# A helical minibinder against an Enterococcus DUF4352 protein

The surface covered by this 65-residue minibinder belongs to a DUF4352 domain-containing protein from Enterococcus. It consists mostly of loops and short strands, with exposed hydrophobic side chains among glycines and acidic residues.

Target sequence: MKKTIGLFVAGIACFWGLSACGTTHSTTTTSTSTASHTQKKAESLIVNGVEMTLTDFGEKTLLDTNQKKQTIYSVHVKGKNVSADMKGLGAIDFLLKTDKGEQTINMDFASFGDEMDKGETIEGDLYFQLKKGETPKAIEYKPTDKVMYSWKIDDQK

Starting binder: NRRYRFVFQLSDNPEAAALAEEFERKYDKYLEQYESGKMSERAYDYNIDRLYEQAYRKYLKILAQ

Here is the predicted structure of the unmutated complex.
């Protein structure tokens, strides 16, 4: 593998130079909103020993590394290992089902993934490219060669 | 780290060669995320192992044809 990774340590030290250090007055925010929302409760379910909750389904316009606008379908994933065994979960384990087929994640955006010990959680976002005229239908969990569960997008809010 | 050679080995089969190219391209995408600080080392290791497993399963299907 790349043995030159050691230079990241020097880069991190330079990063600590936080230019925003001039605004230390009040970090006490009143943003603890007691918002009583009528939003549908996000349902969790257990698949493959992982309790999963998917939220924030939607289309977004994001910029790629060339500053070109892309239409991205995104979803937020939270997973908790509720089994006695170590379990993996990552963005690579999901597909977007559309009216034109299945799509893998868009790897130009950050990808989450990790192994979880019993009781551990992981959170991260899925990013899928939408082609012109393509209609998202479902998010599929496919950690192996079979779809283990599918979230219909029309059922989400 | 342990089985990457099965996917990277040259093959007379054009489908296996195309699979190897796809694997290398995706591997480079994860490496870019890791080196740029967008991805932790733990996430990078997980994603590379999963990518390899997916590629290896496809490789076995190609050989079974």
């Amino acid at each position: 593998m790349k043995k030159t990774i050691g230079l990241f340590v020097a880069g991190i030290a330079c990063f600590w130079g936080l230019s925003a250090c001039g605004t230390t007055h009040s970090t006490t925010t009143t943003s603890t909103s007691t918002a009583s929302h009528t939003q549908k409760k996000a349902e969790s379910l257990i698949v493959n020993g992982v309790e999963m909750t998917l939220t924030d389904f939607g289309e977004k316009t994001l910029l790629d590394t060339n500053q070109k606008k892309q239409t991205i379908y995104s979803v937020h994933v939270k997973g908790k290992n509720v089994s006695a065994d170590m379990k993996g979960l990552g963005a690579i384990d999901f597909l977007l089902k559309t009216d034109k087929g299945e799509q893998t994640i868009n790897m130009d955006f950050a990808s989450f993934g990790d192994e979880m010990d019993k009781g551990e959680t992981i959170e991260g976002d899925l990013y899928f490219q939408l082609k012109k005229g393509e209609t998202p239908k479902a998010i599929e969990y496919k950690p192996t060669d079979k779809v283990m569960y599918s979230w219909k997008i029309d059922d989400q809010k | 780290n342990r089985r990457y050679r099965f996917v990277f080995q040259l093959s007379d089969n054009p489908e296996a060669a195309a699979l190897a190219e796809e694997f290398e391209r995706k591997y480079d995408k994860y490496l870019e995320q890791y080196e740029s600080g967008k991805m932790s080392e733990r996430a990078y290791d997980y994603n590379i192992d999963r990518l390899y497993e997916q590629a290896y399963r496809k490789y076995l299907k190609i050989l079974a044809q």

The binder's first helix lay along target residues Met107 to Ser111, while its second reached Ile92, Asp93 and the strand around Asp114. All structures and binding effects described here were computed, not measured. Each step applied substitutions to the parent, meaning the best design up to that point.

## 1. Y30K, Q33A, A43K and L51I

With Y30K, Q33A, A43K and L51I, the binder was predicted to bind far more weakly. No reliable pose emerged. In the parent, Tyr30 on the first helix and Leu51 on the second had packed on target Ile92, and Gln33 had hydrogen-bonded to the target backbone. Lysines at 30 and at 43, beside target Gly113, may have brought charge into close quarters, but no substitution could be singled out.

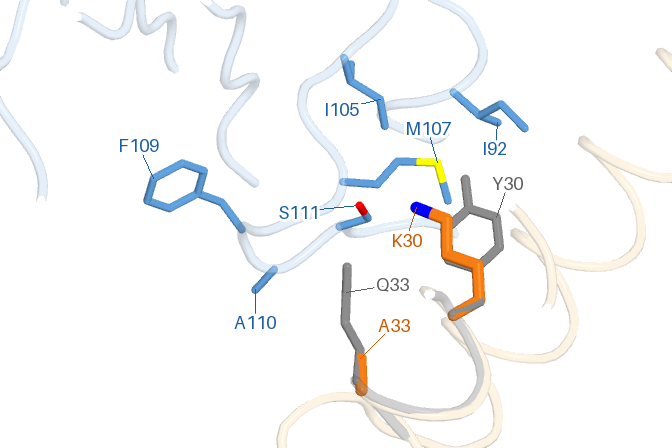
Q33A and Y30K on the parent's pose near target Ile92, Met107 and Ser111, with old side chains gray, new ones orange and target residues blue. The close-ups each come from a single predicted structure, whose polar contacts are dashed; only those that persist from model to model count as bonds in the text.

## 2. Y27M, L31D, Q33S and Y44W

Predicted affinity stayed about level after Y27M, L31D, Q33S and Y44W, and the parent was kept. Only position 33 had made steady contact, and the shorter serine lost glutamine's hydrogen bonds to the backbone of target Met107, Phe109 and Ser111. As the pose shifted, binder Arg42 gained a salt bridge to target Asp117, which may have helped compensate.

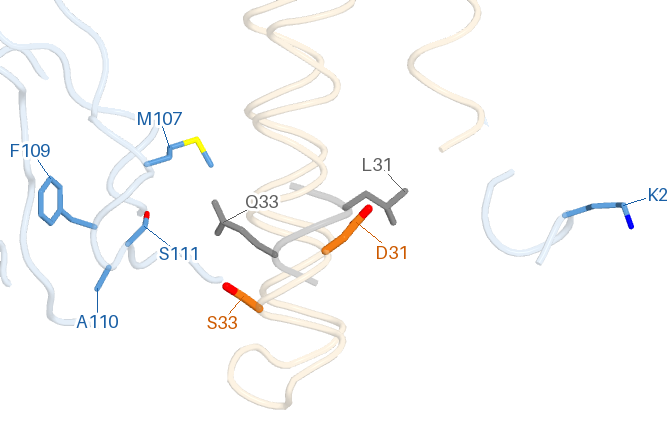
Q33S and L31D, with target Met107, Phe109, Ala110 and Ser111.

## 3. Y27V and Q33V

Y27V and Q33V had a roughly neutral predicted effect and were not retained. Position 27 remained out of contact. Valine, which has no side-chain hydrogen-bonding group, only grazed target Met107 to Phe109, while binder Ala43 gained packing on target Phe112 in an adjusted pose. Gln33 therefore appeared dispensable in this parent despite its many contacts.

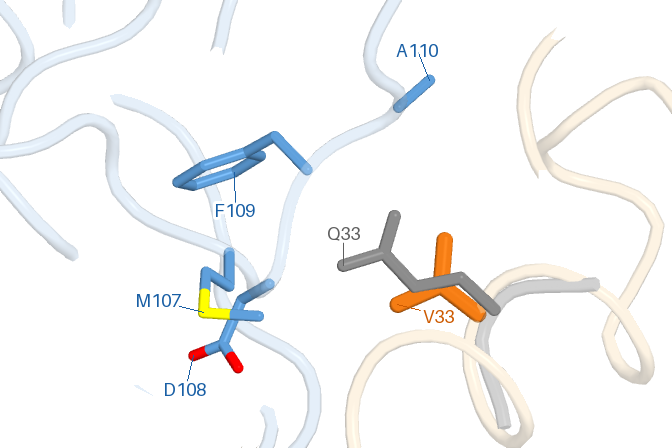
Q33V beside target Met107 to Ala110, with the parent laid onto the new pose.

## 4. K29R, M39R, R42I and R57K

Predicted affinity fell steeply with K29R, M39R, R42I and R57K, leaving no dependable pose. The swaps at 29 and 57 conserved charge. The others put a charge in the loop where Met39 had packed on target Ser111, and removed the salt bridge from Arg42, on the second helix, to target Asp114. These were the likelier causes, though neither was tested alone.

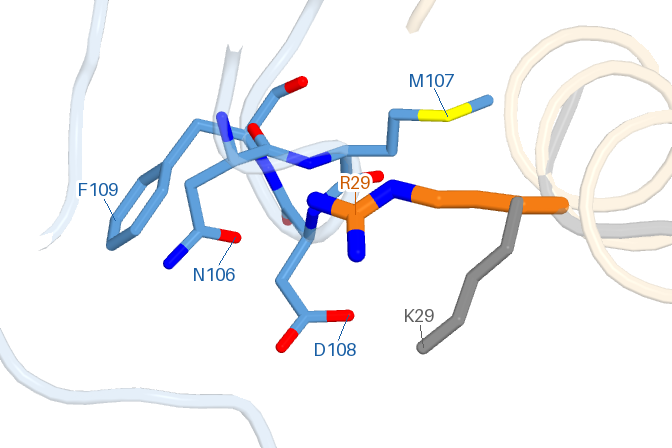
K29R on the parent's pose, near target Asn106 to Phe109.

## 5. R42M, N47H, L51R and Q54T

The variant carrying R42M, N47H, L51R and Q54T, all on the second helix, was predicted to bind much more weakly. It could not be placed with confidence. Besides losing the bridge to target Asp114, it altered residues around target Ile92: Leu51 had packed on that side chain, and Gln54 had bonded to its backbone. Arginine at 51 was plausibly a poor partner for this hydrophobic spot.

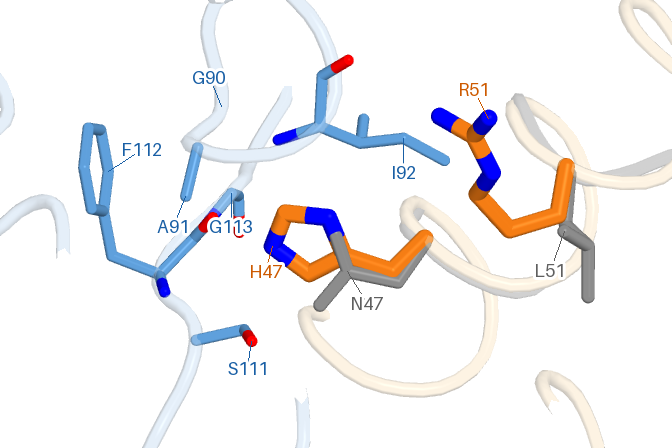
N47H and L51R on the parent's pose, near target Ile92 and Ser111 to Gly113.

## 6. Y27L and A43S

Y27L and A43S raised predicted affinity, and this variant became the parent. Ala43 on the second helix had only brushed target Gly113, whereas serine hydrogen-bonded to its backbone. A small hydroxyl suits a glycine, whose backbone is readily approached. In the shifted pose, binder Gln33 and Asn47 gained hydrogen bonds to target Ser111, although Tyr46 lost its bond to target Asp93. Leu27 made no steady contact, so serine was the more likely contributor.

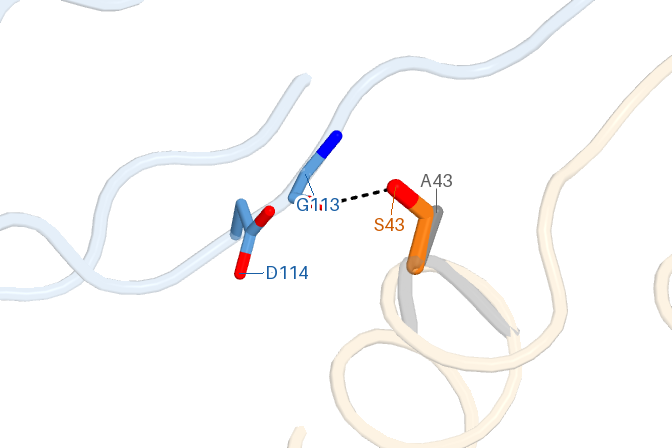
A43S beside target Gly113 and Asp114, with the parent laid onto the new pose.

## 7. L27K and D49E

Little changed in predicted binding with L27K and D49E, so the parent stood. The pose moved somewhat, but neither helical position held a steady target contact before or after. Tolerance of lysine at 27 supported the inference that the previous gain owed more to Ser43 than to leucine.

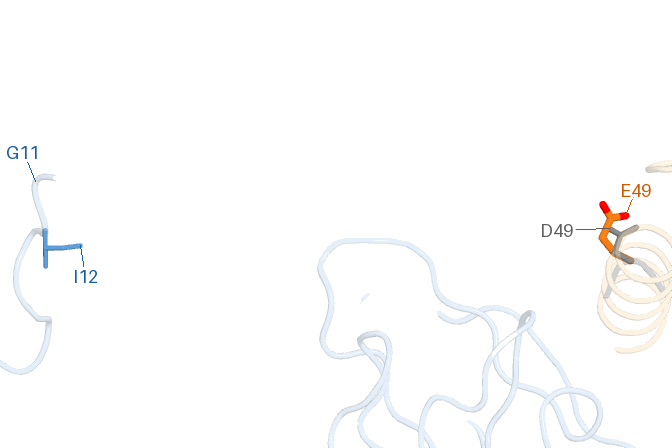
D49E, with target Gly11 and Ile12.

## 8. N1L and R42M

The predicted effect of N1L and R42M was negative. The binder's first residue stayed clear of the target. Met42 could not reproduce arginine's salt bridge to target Asp114, and instead packed on target Asp145 in a different pose. This suggested that the charge pair helped hold the second helix in register.

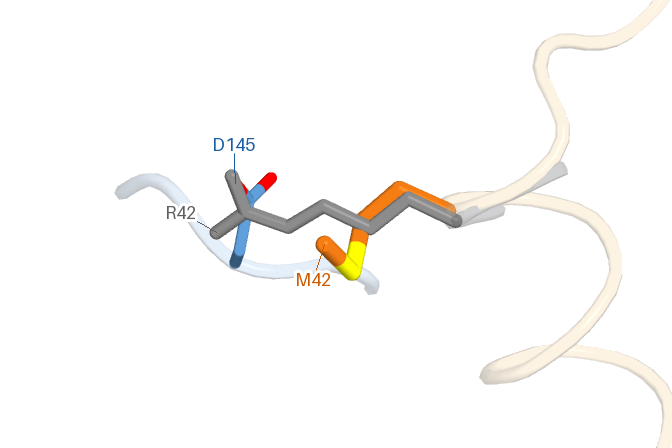
R42M near target Asp145, with the parent laid onto the new pose.

## 9. K26E and R42M

Pairing K26E with R42M made predicted affinity fall sharply. No trustworthy pose was found. Lys26 on the first helix had packed on target Met107. Reversing its charge while also removing Arg42 made the binder less complementary to an acidic surface, which might explain a greater loss than in step 8.

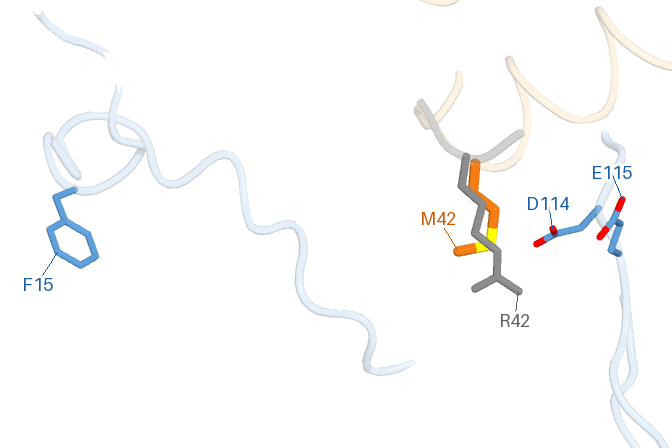
R42M, with target Phe15, Asp114 and Glu115.

## 10. Y30F and R50Q

With Y30F and R50Q, the binder was predicted to bind more tightly, and both were carried forward. In the parent, Tyr30 packed only on target Met107; phenylalanine also reached Ile92 and Ser111, perhaps settling in more easily without a hydroxyl. On the second helix, Gln50 replaced arginine's salt bridge to target Asp93 with a hydrogen bond, keeping the contacts with Ile92 and the Pro143 backbone. As the pose adjusted, binder Tyr46 regained its bond to Asp93 and Arg57 packed on target Asp145. The two substitutions' contributions could not be separated.

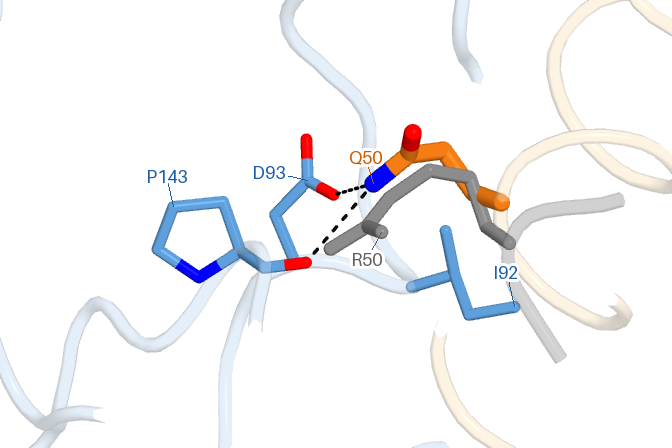
R50Q among target Ile92, Asp93 and Pro143.

## 11. R42Y and Y46N

R42Y and Y46N had a strongly negative predicted effect. The model gave no confident placement. Tyr46, on the second helix, had lain across target Gly88 to Gly90 and Gly113 to Glu115, hydrogen-bonding to the Leu89 backbone and Asp93. Glycines leave a flat bed for an aromatic ring, which asparagine is too small to cover. Loss of the Arg42 salt bridge probably added to the damage.

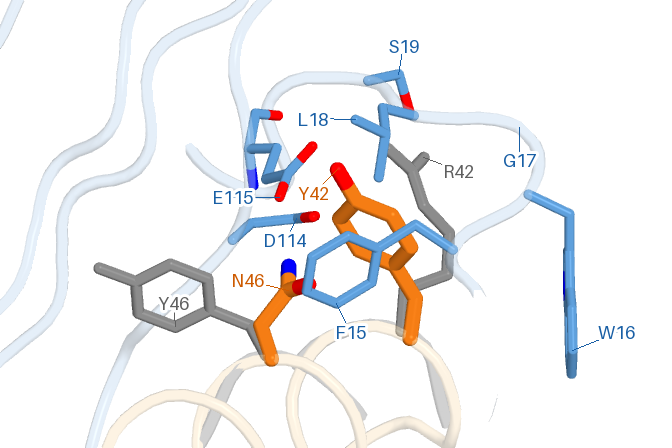
Y46N and R42Y on the parent's pose, with target Phe15 to Ser19, Asp114 and Glu115.

## 12. Q33E and R57Q

Predicted affinity dropped with Q33E and R57Q. The binder adopted another pose, in which Glu33 only skimmed target Ser111. Glutamate cannot donate hydrogen bonds to backbone carbonyls, and its charge may have been unwelcome near target Asp108. Late in the second helix, Gln57 still packed on target Asp145 but lacked arginine's salt bridge. Either change could have contributed.

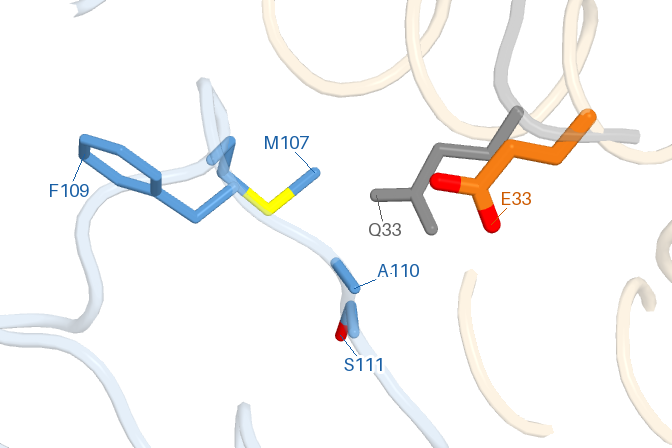
Q33E near target Met107, Phe109, Ala110 and Ser111.

## 13. L10Y and F30R

L10Y with F30R was predicted to bind far more weakly. No convincing pose remained. Leu10, in the binder's opening loop, had packed on target Ile5, outside the main site. Phe30 had sat against target Ile92 and Met107, and arginine there echoed the lysine of step 1: both variants suggested, without isolating it, that this hydrophobic patch disfavored charge.

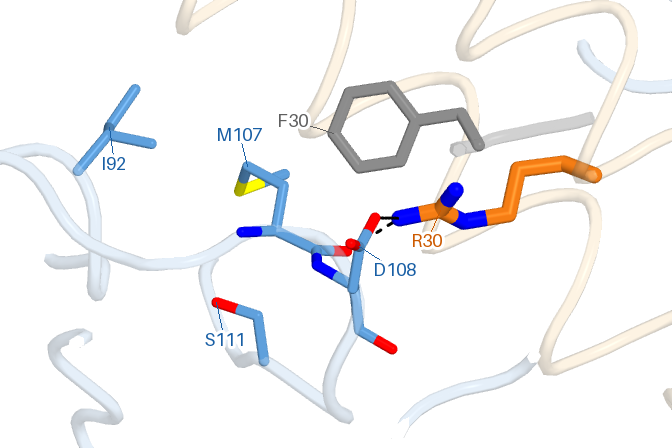
F30R with target Ile92, Met107, Asp108 and Ser111.

## 14. V7A and K26S

After V7A and K26S, predicted affinity was lower. Ala7 in the opening loop lost valine's glancing contact with target Leu7 to Val9. Ser26 still packed on target Met107, while the pose shifted and binder Arg57 lost its packing on target Asp145. These modest changes did not clearly explain the result, though the loss of positive charge at 26 may have mattered.

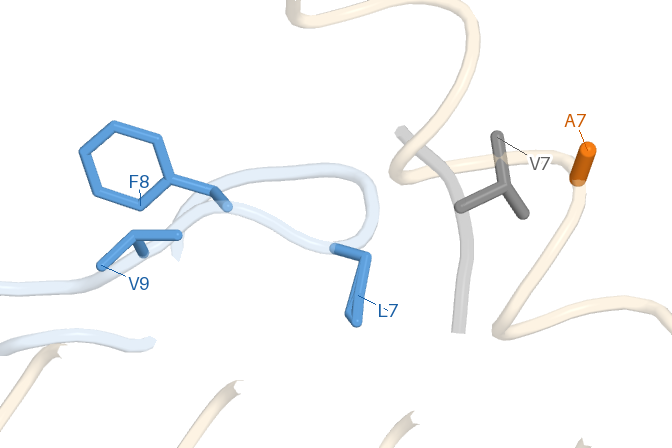
V7A beside target Leu7, Phe8 and Val9.

## 15. F6G, E15K, K26R and N47T

The predicted effect of F6G, E15K, K26R and N47T was positive, making this the new parent. Arg26 kept the packing on target Met107, and its longer side chain also touched and hydrogen-bonded to target Thr104. On the second helix, Thr47 traded asparagine's bond to the target Ser111 backbone for packing on Ile92, a good match for its methyl group. In the shifted pose, binder Phe30 exchanged target Ser111 for Ile105. Gly6 and Lys15 made no steady contacts, and the gain could be credited only to the set.

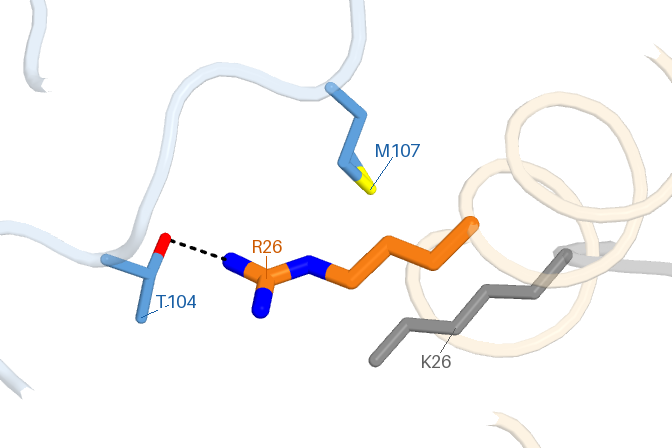
K26R beside target Thr104 and Met107.

## 16. Q33Y, S36F, Y46H and K61H

Predicted affinity fell heavily with Q33Y, S36F, Y46H and K61H. In a different pose, His46 kept none of tyrosine's broad contacts, and His61 on the second helix lost lysine's salt bridge to target Asp145. Tyr33 packed on target Ile92 and Thr104 instead of bonding to the backbone, while Phe36 made no steady contact. Histidine's smaller, more polar ring seemed a poor stand-in at 46, although the other changes clouded that reading.

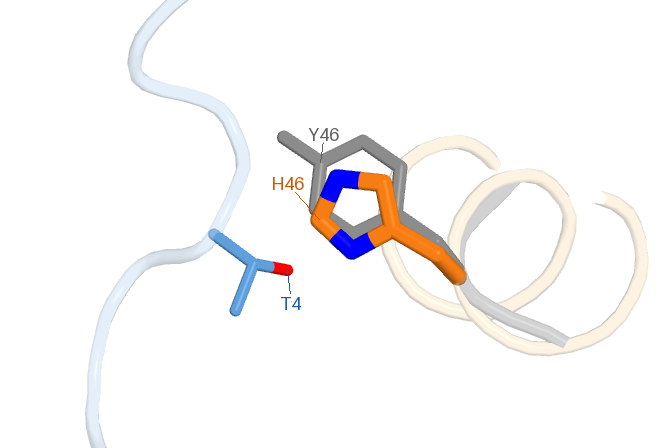
Y46H with target Thr4, the parent laid onto the new pose.

## 17. R25L, R26K, E41Q and Y46L

R25L, R26K, E41Q and Y46L together had a large negative predicted effect. The binder docked differently, with Leu46 on target Met107, Leu25 on Thr144, and Lys26 bridging to Asp93; Gln41 remained out of contact. Lysine had served at 26 in earlier parents, so suspicion fell mainly on Leu46, which offered neither a flat ring nor a hydroxyl.

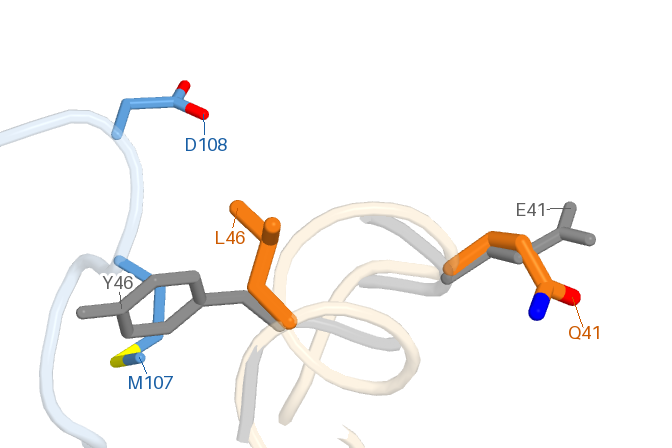
Y46L and E41Q with target Met107 and Asp108, the parent laid onto the new pose.

## 18. Q54D and R57Q

With Q54D and R57Q, the binder was predicted to bind much more weakly. The pose shifted, and Asp54 lost glutamine's hydrogen bonds to the backbone of target Ile92 and Pro143. Gln57 gave up the salt bridge to target Asp145 and hardly reached it. Shorter side chains and a more negative second helix probably suited this acidic edge poorly.

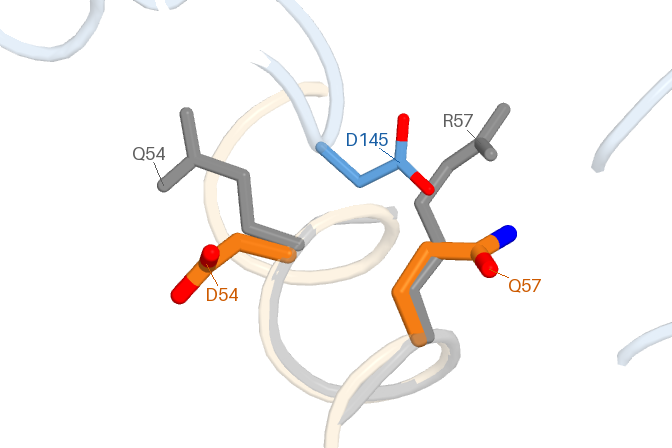
Q54D and R57Q near target Asp145, with the parent laid onto the new pose.

## What the predictions favor

The best design came from step 15 and carried F6G, E15K, K26R, Y27L, Y30F, A43S, N47T and R50Q. It was predicted to bind far more tightly than the start, with a confidently modelled interface.

Final binder: NRRYRGVFQLSDNPKAAALAEEFERRLDKFLEQYESGKMSERSYDYTIDQLYEQAYRKYLKILAQ

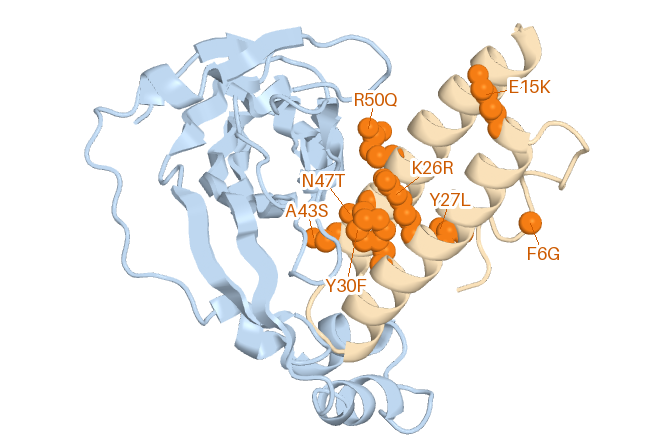
The final complex, with the target pale blue, the binder pale orange and side chains that differ from the start as orange spheres.

The predictions favored a tyrosine at binder position 46 to cover the target's glycine-rich strands, and uncharged packing from Phe30, Thr47 and Leu51 around target Ile92, with Phe30 also reaching Met107. Neutral hydrogen-bonding side chains suited the exposed backbone: serine at 43 and glutamine at 50 and 54. Gln33 did similar work, but serine and valine were tolerated there early on. At the rim, the favored designs had arginine at 26 for target Thr104, Arg42 for Asp114, Lys29 for Asp108, and Arg57 and Lys61 for Asp145.

Because substitutions always came in groups, these preferences remain inferences. The predictions argued against replacing Tyr46 or Arg42, putting charge at 30 or 51, and introducing acidic residues at 26, 33 or 54.